# Tuning an antibody against a SPOR domain-containing protein

The target is a SPOR domain-containing protein from Roseobacteraceae, and this sequence may cover just one domain of it: MTPQKRIPLSLLGAATGLILASLATGAQAACYVEFKAKKDNPLQLFHEVVRIEGPCTQANARAQLQQRLARQGITLLKVMSVRDE

The starting binder is an antibody Fv: VH: DVQLQESGPSLVKPSQTLSLTCSVTGDSISSGEWSWIRKFPGNRLEYMGYVFPRGFTNYNPSLKSRISITRDTSKNQYYLDLNSVTTEDTATYYCANDEEGYWGQGTLVTVSA VL: DIVLTQSPATLSVTPGNSVSLSCRASQSINELLHWYQQKSHESPRLLIKYTSILESGIPSRFRGRGRGTRFRLSINSVETEDFGMYFCQQDVGPLDTFGGGTKLEIK

Structure prediction before any mutation:
């Protein structure tokens, strides 16, 4: 029996624009967001951590990710956590 | 093949900390979602929480003040600590990566004075 | 929180007959529902992901359907190895949660 593999967004990430960009400002904290998402036809599940811009809050993460993912036909299901680094 | 195996005490006294280890072979715990799930008498399942890459964790709100899930990637093991147990914590505890369909065999932990 | 209600609690069936198990969600979970089987003294086993996708190695007599808040697991021509507990699990809410289970037992 072979379990269904998750396809990480990082394998799709170069086309999605979700890959972490280098920061020019050195020691500035970055906001990372753990989320789950899906894409239909065929159904794919994503569980990933990506960087976002702006306030490191659940509300900002949801708004930003929902917009970014929708452009690629990916539906944000849930923001699991946010964390400054 | 991926295998998960729970280990730890089968009997814990009330107010103590329940500590379990999940040993994983055939896959690295460095990626993916590695969780603890328990089955109460009467067959109810409860998702307790998980550890995720970069040290992210997420816990069931009903357990948040008492639960800790940690890992040691060099041993390919992850751990459950549940503080201040009561008899209501008596259950069969499973470690799992349930999104991939991997489960341990489960270990019965009885909380009794 | 999302509550999953499974019915019936117990279902008695003679091998060879077909059954259907119900799982109802308190709010829409789209297609993000999974089905597990657990036999006595075994760990849970994933049968169906995302309502209708049969996991590798699961017999084709198992079939899932539904959407939104109402989901069903069908077993055509139940075999003796099918007896045990069946759980639905949602994959949308704050944390994954399970239904209360249906016990499939021999009549």
């Amino acid at each position: 029996m072979t379990p269904q593999k998750r396809i990480p967004l990082s394998l799709l990430g170069a086309a999605t624009g979700l890959i972490l960009a280098s920061l020019a400002t050195g020691a500035q904290a970055a906001c990372y967001v753990e989320f789950k998402a899906k894409k239909d036809n065929p159904l794919q599940l994503f569980h990933e951590v990506v960087r976002i811009e702006g306030p490191c809050t659940q509300a900002n993460a949801r708004a930003q990710l929902q917009q970014r993912l929708a452009r690629q036909g990916i539906t944000l299901l849930k923001v699991m956590s946010v964390r400054d680094e | 093949d991926v295998q998960l195996q729970e280990s730890g005490p089968s009997l814990v006294k009330p107010s103590q900390t329940l500590s379990l280890t999940c040993s994983v072979t055939g896959d690295s715990i460095s990626s993916g979602e590695w969780s603890w799930i328990r089955k109460f008498p009467g067959n109810r399942l409860e998702y307790m929480g998980y550890v995720f890459p970069r040290g992210f964790t997420n816990y069931n709100p009903s357990l948040k003040s008492r639960i800790s899930i940690t890992r040691d990637t060099s041993k390919n093991q992850y751990y459950l600590d549940l503080n201040s147990v009561t008899t209501e914590d008596t259950a069969t505890y499973y470690c799992a990566n349930d999104e991939e369909g991997y489960w341990g065999q489960g270990t019965l932990v009885t909380v009794s004075a | 929180d999302i509550v999953l209600t499974q019915s019936p609690a117990t279902l008695s069936v003679t091998p060879g007959n077909s059954v259907s198990l119900s799982c109802r969600a308190s709010q829409s979970i789209n297609e993000l529902l999974h089905w597990y089987q657990q036999k006595s003294h075994e760990s849970p086993r994933l049968l169906i992901k995302y309502t209708s996708i049969l996991e590798s190695g699961i017999p084709s007599r198992f079939r899932g359907r539904g959407r939104g808040t109402r989901f069903r697991l069908s077993i055509n021509s139940v075999e003796t190895e099918d007896f045990g507990m069946y759980f639905c699990q949602q994959d949308v809410g704050p944390l994954d949660t399970f239904g209360g289970g249906t016990k499939l037992e021999i009549k």

All structures and binding effects here are computed estimates that only experiments could confirm. Binder residues carry H: for the heavy chain or L: for the light chain, and target residues have no prefix. Numbering runs sequentially along each chain.

The antibody sits mainly on the target's strands. From CDR-H2, H:Y50, H:F52, H:R54 and H:F56 cover a patch around Y32, E34, H47, V49 and R83. Three acids, H:E33, L:D91 and L:D96, form salt bridges with K36, and H:E99 pairs with R6. On the light side, L:Y50 rests against L43 and L45.

Each variant is built on the baseline, the best design so far, and compared with it.

## L:L95P + L:D96P

What do two prolines do in CDR-L3? The model finds this variant about as likely to bind as the start, which remains the baseline.

Position L:95 has no lasting target contact with either residue. L:P96 gives up the aspartate's salt bridge to K36, so that bridge may be dispensable while other acids are nearby.

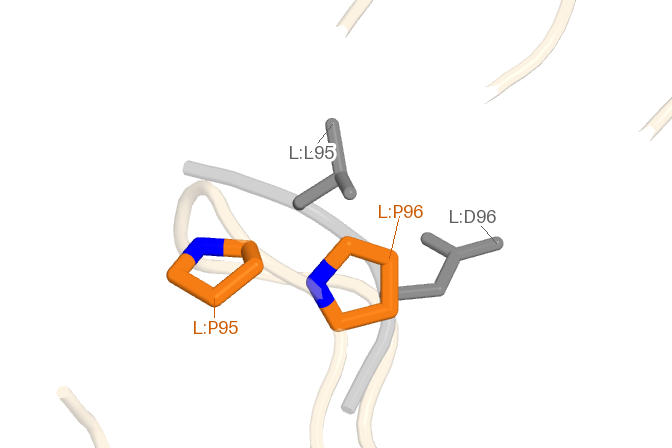
L:L95P and L:D96P, with the old binder overlaid on the new pose, old side chains in gray and new ones in orange; target residues, blue in other close-ups, are too distant to appear. Dashes in these pictures mark polar contacts in a single prediction; the text counts only contacts that most of the models share.

## L:D91S

What if another CDR-L3 acid becomes serine? Binding is more likely by the model, and L:D91S enters the baseline.

The salt bridge to K36 gives way to a faint touch. Elsewhere, H:F56 gains packing on S81, while H:N58 loses its hydrogen bond to the M80 backbone. Three acids around one lysine may have been too many, since they repel each other and are costly to strip of water.

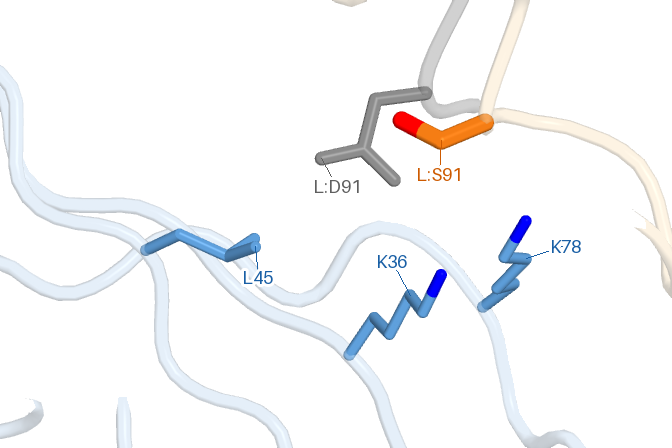
L:D91S beside target residues K36, L45 and K78.

## H:G55W + H:F56Y

Can CDR-H2 take two larger side chains? This variant is far less likely to bind, by the model, and is dropped.

In the baseline, H:G55 grazes R83 and H:F56 lies against Y32, E34, V49, S81 and R83. The variant cannot be placed reliably, so its contacts are unknown. Tryptophan may crowd a turn that needs glycine's flexibility, but the tyrosine could also be responsible.

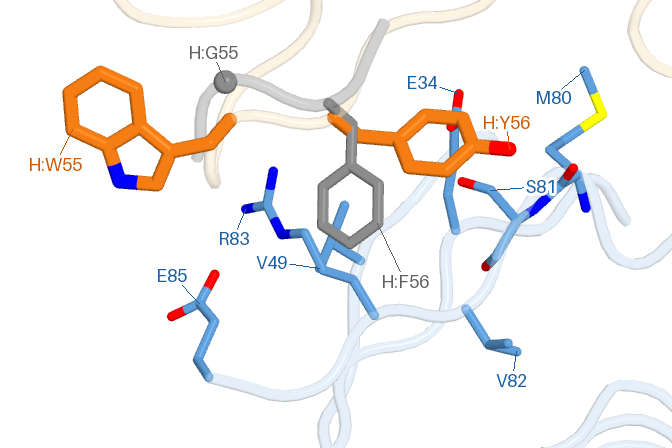
H:G55W and H:F56Y overlaid on the earlier design's pose, with target residues including E34, V49, S81 and R83.

## H:P53N

How does asparagine compare with the proline in CDR-H2? The model rates it more likely to bind, so H:P53N is carried forward.

Proline only brushes V49, and asparagine brushes both E48 and V49. Next door, H:R54 picks up packing on V49, and H:E99 meets K5. Removing proline's backbone constraint may help the loop settle, as the new side chain does little directly.

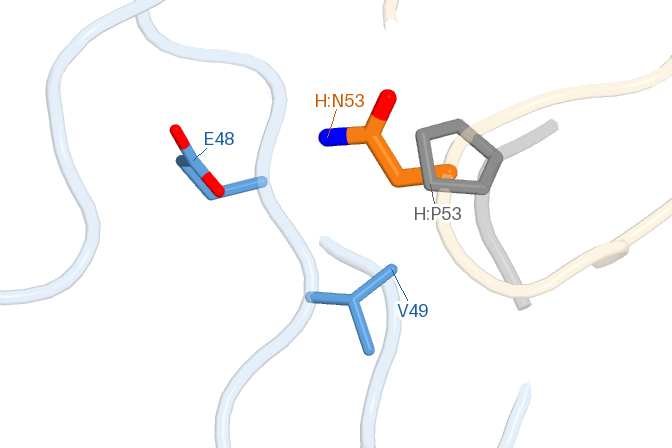
H:P53N near target residues E48 and V49.

## H:E99D + L:S91D

What about shortening the CDR-H3 acid while restoring aspartate at L:91? Predicted binding becomes less likely, and the baseline stands.

H:D99 trades packing on K5 for a salt bridge with R6. L:D91 bridges to R6 and K36, where the serine had a backbone hydrogen bond to K36, and H:E33 also pairs with K36. More salt bridges need not help. The result fits the earlier preference for serine at L:91, though H:E99D may contribute.

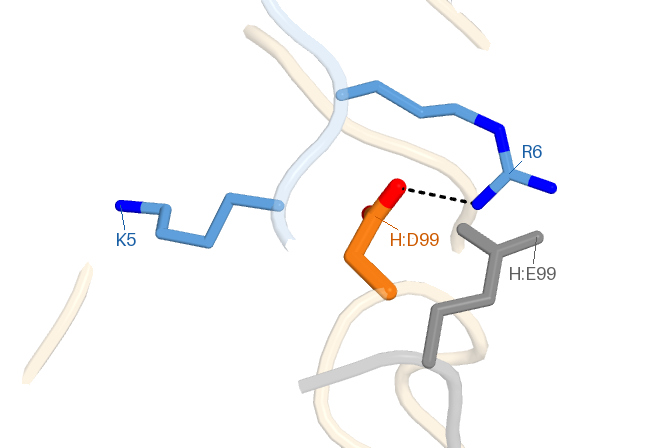
H:E99D with target residues K5 and R6.

## L:N30D

Does an acid in CDR-L1 make a difference? The modelled chance of binding is essentially unchanged, so asparagine stays.

L:N30 is only just in reach of L77, whereas L:D30 forms a salt bridge with K38. Water competes well for charges at an interface's edge, which may be why the bridge adds so little.

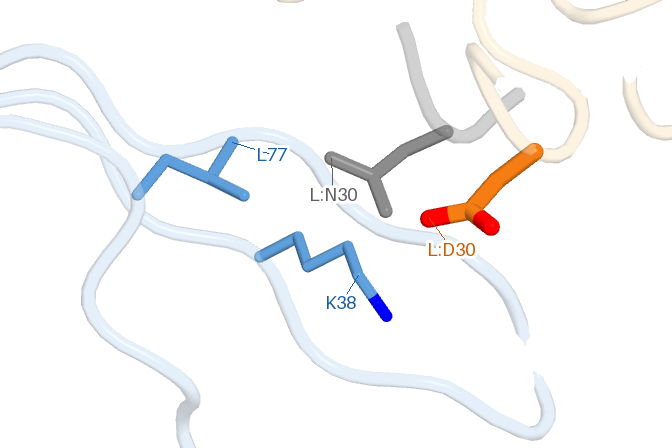
L:N30D with target residues K38 and L77.

## H:F52R + L:L32V

What happens with arginine in CDR-H2 and a smaller hydrophobe in CDR-L1? The pair is less likely to bind in the model, and neither change is kept.

H:F52 spans E34, H47, E48 and V49. Arginine still lies against E34 and H47 and adds hydrogen bonds to H47, but loses E48 and V49. L:V32 packs against L45, which the leucine only skimmed. Losing the ring's broad coverage is a plausible cause, though the changes are not separated.

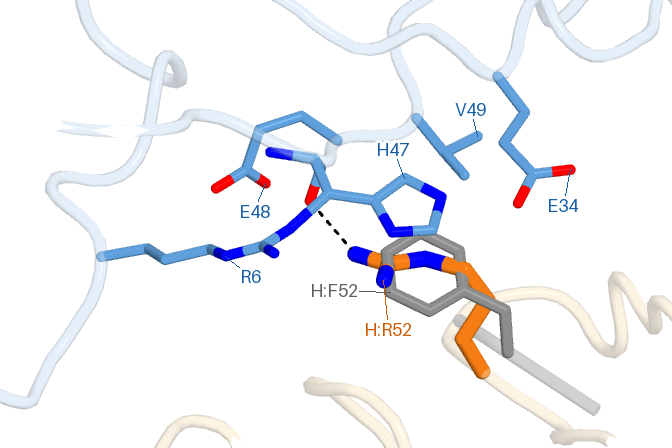
H:F52R among target residues R6, E34, H47, E48 and V49.

## H:F56H

Can histidine stand in for phenylalanine at H:56? By the model, it makes binding much less likely, and the baseline holds.

Histidine keeps contact with Y32, E34, V49 and R83, reaches V33 and hydrogen-bonds to S81. The contacts alone do not explain the drop. A smaller, more polar ring probably gains less from covering this partly hydrophobic surface.

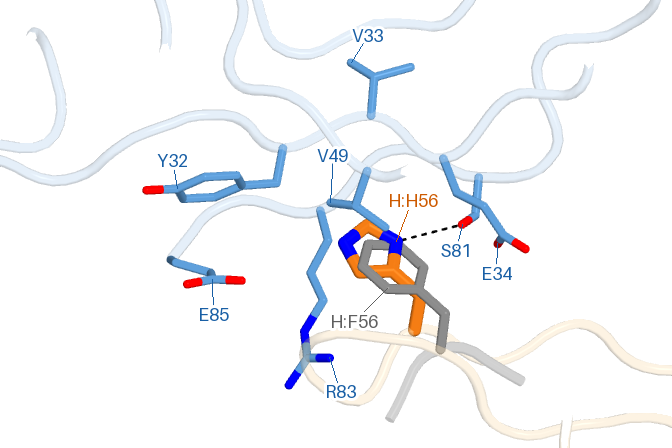
H:F56H with target residues including Y32, E34, V49, S81 and R83.

## H:F52D + L:S91G

What follows from an acid at H:52 and glycine at L:91? The model judges binding far less likely, so both are discarded.

No dependable pose emerges to compare with H:F52's packing or L:S91's backbone bond to K36. Aspartate would replace a broad ring with a negative charge near E34 and E48, a likely mismatch. Glycine might also loosen CDR-L3.

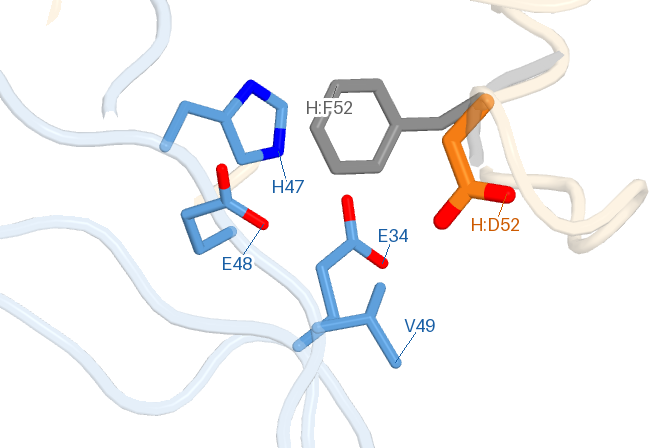
H:F52D overlaid on the earlier design's pose, with target residues E34, H47, E48 and V49.

## H:F56R

How does a positive charge fare at H:56, next to E34? It is far less likely to bind, according to the model, and is not kept.

Arginine forms a salt bridge with E34 and a hydrogen bond to S81, but sits close to the equally positive R83. The pose shifts, and both H:56 and H:R54 lose their packing on Y32. The bridge seems a poor exchange for the ring.

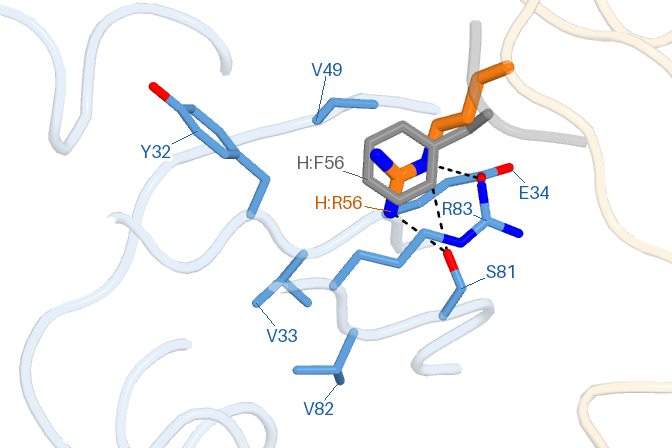
H:F56R with target residues including Y32, E34, S81 and R83.

## H:R54Y

What if the CDR-H2 arginine becomes tyrosine? The computed likelihood of binding falls, leaving H:R54 in place.

Arginine hydrogen-bonds to Y32, packs on Y32 and V49, and forms a salt bridge with E85. Tyrosine retains only V49 and the backbone hydrogen bond to R83, and the binder moves. Arginine's links to Y32 and E85 appear to outweigh any repulsion from nearby R83.

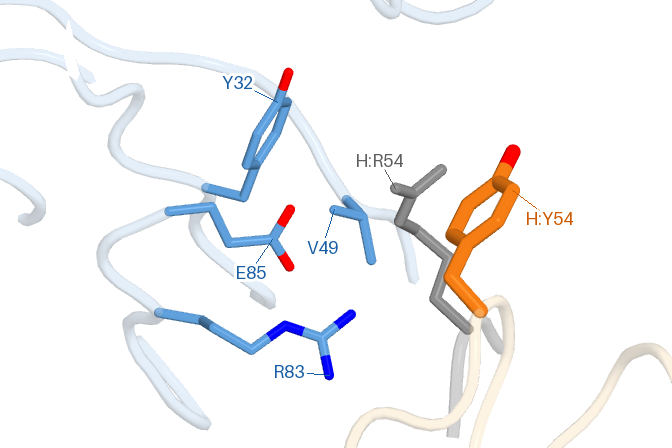
H:R54Y with target residues Y32, V49, R83 and E85.

## H:G32Q

Is there room for glutamine in CDR-H1? The model makes this variant much less likely to bind, so glycine stays.

Neither residue has a consistent target contact. Yet the pose changes, separating H:E99 from K5 and L:Y50 from L43, and breaking L:D96's bridge to K36. The effect looks indirect, perhaps because the loop needs glycine to hold its shape.

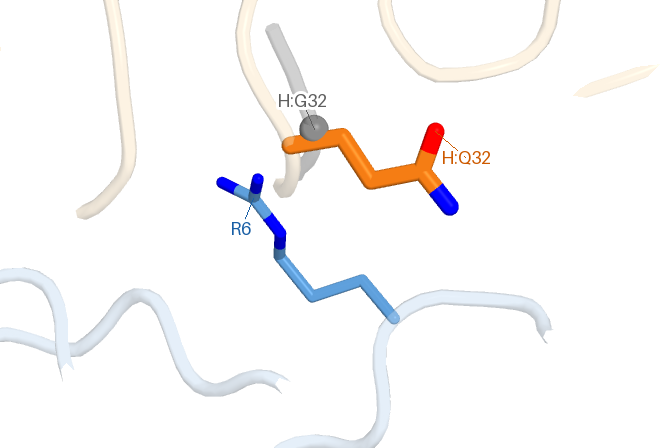
H:G32Q near target residue R6.

## H:F56W

How does a larger ring do at H:56? Tryptophan is less likely to bind by the model, and the baseline is retained.

It covers Y32, V49 and R83 but loses E34 and S81. The binder shifts, and H:R54 no longer packs on Y32 or V49. The penalty is milder than for histidine or arginine, suggesting that a hydrophobic ring suits the site but this one is too bulky.

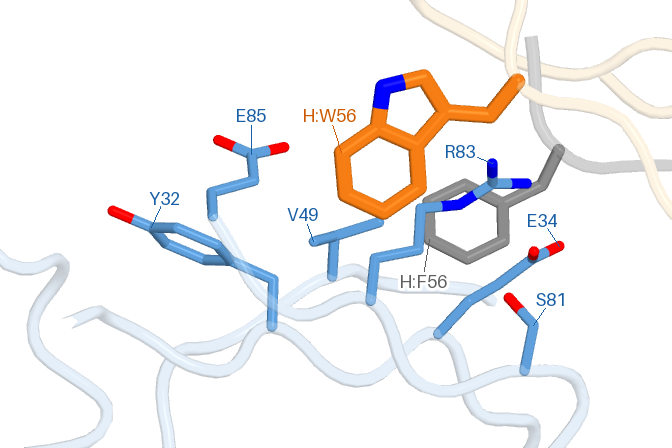
H:F56W with target residues including Y32, E34, V49, S81 and R83.

## H:R54M

Can methionine's long, neutral chain replace arginine at H:54? Binding is predicted to be less likely, and the change is set aside.

Methionine preserves the packing on Y32 and V49 and the backbone bond to R83. Like tyrosine, it lacks the hydrogen bond to Y32 and the salt bridge to E85. That shared loss points to arginine's charged tip as the useful part.

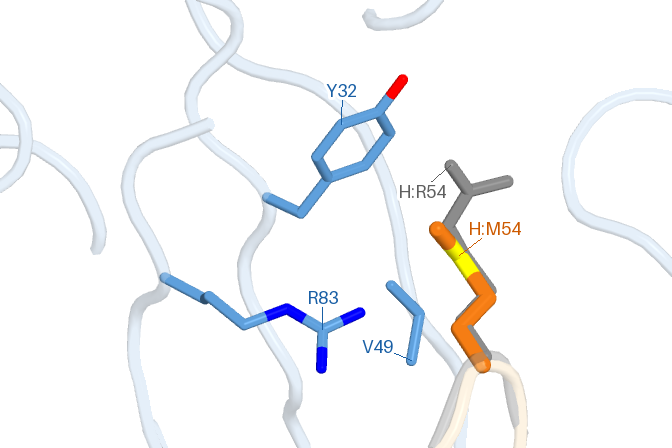
H:R54M, with the old binder overlaid on the new pose, beside target residues Y32, V49 and R83.

## H:E33S + L:I53V

What comes of smaller side chains in CDR-H1 and CDR-L2? Together they are more likely to bind, by the model, and both join the baseline.

By this stage H:E33 makes only glancing contact with H47, as does its serine replacement. Valine loses isoleucine's contact with P3. Meanwhile, H:E99 leaves K5 to pack against and hydrogen-bond with H47, and L:Y50 gains Q44. Removing an underused acid may let H:E99 approach H47, but neither change is tested alone.

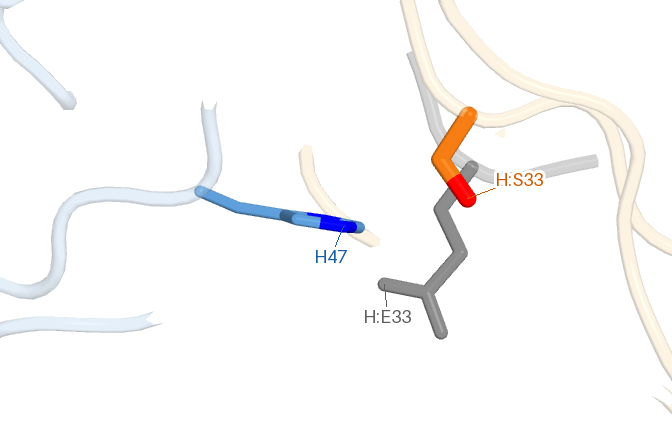
H:E33S beside target residue H47.

## H:F56E

And a negative charge at H:56, next to R83? The model finds it far less likely to bind, so phenylalanine remains.

Glutamate pairs with R83 and still meets E34 and V49, but loses Y32 and S81. H:R54's hydrogen bond to Y32 also disappears. With E34 and R83 both close, either charge at H:56 probably meets repulsion as well as attraction.

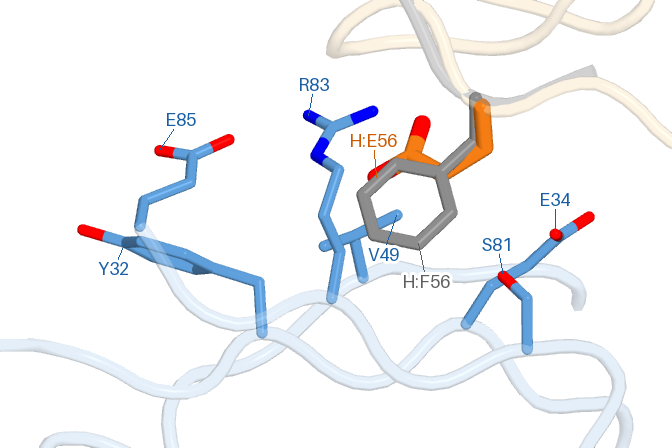
H:F56E with target residues including Y32, E34, V49 and R83.

## The resulting design

The best design carries H:E33S + H:P53N + L:D91S + L:I53V. By the model, it is far more likely to bind than the start, and its interface is predicted with confidence.

Its sequence is: VH: DVQLQESGPSLVKPSQTLSLTCSVTGDSISSGSWSWIRKFPGNRLEYMGYVFNRGFTNYNPSLKSRISITRDTSKNQYYLDLNSVTTEDTATYYCANDEEGYWGQGTLVTVSA VL: DIVLTQSPATLSVTPGNSVSLSCRASQSINELLHWYQQKSHESPRLLIKYTSVLESGIPSRFRGRGRGTRFRLSINSVETEDFGMYFCQQSVGPLDTFGGGTKLEIK

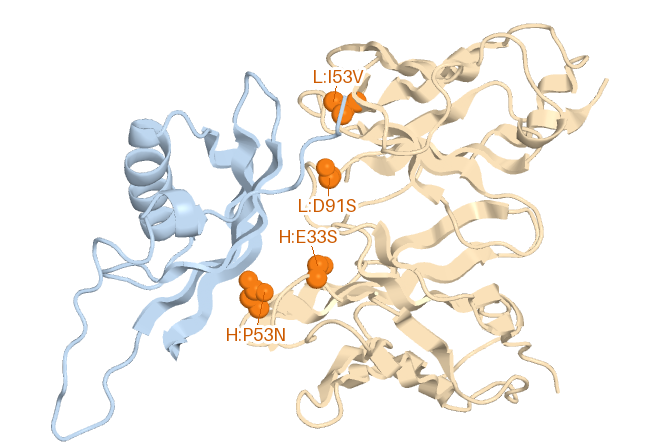
The final complex, with the target in pale blue, the binder in pale orange and side chains that differ from the start as orange spheres.

## What this target wants

The predictions favor a CDR-H2 that covers the strand surface closely. H:56 does best as phenylalanine, a neutral, medium-sized ring across Y32, E34, V49, S81 and R83. H:54 favors arginine, which reaches Y32 and E85. Phenylalanine also looks preferable at H:52, although its replacements all came with a second change, and asparagine is favored over proline at H:53.

Around this core, H:Y50 hydrogen-bonds to E34, H:E99 engages R6 and H47, and L:Y50 and L:L32 cover L43 and L45. Near K36, the model favors a light acidic presence, with serine at L:91 and H:33 in the best design and L:D96 supplying the salt bridge.

The predictions argue against charged or polar replacements for the CDR-H2 phenylalanines, and against crowding acids around K36. They also suggest keeping glycine at H:32 and, less certainly, at H:55. Here, an added salt bridge is no guarantee of better predicted binding, especially when it costs a well-fitted ring.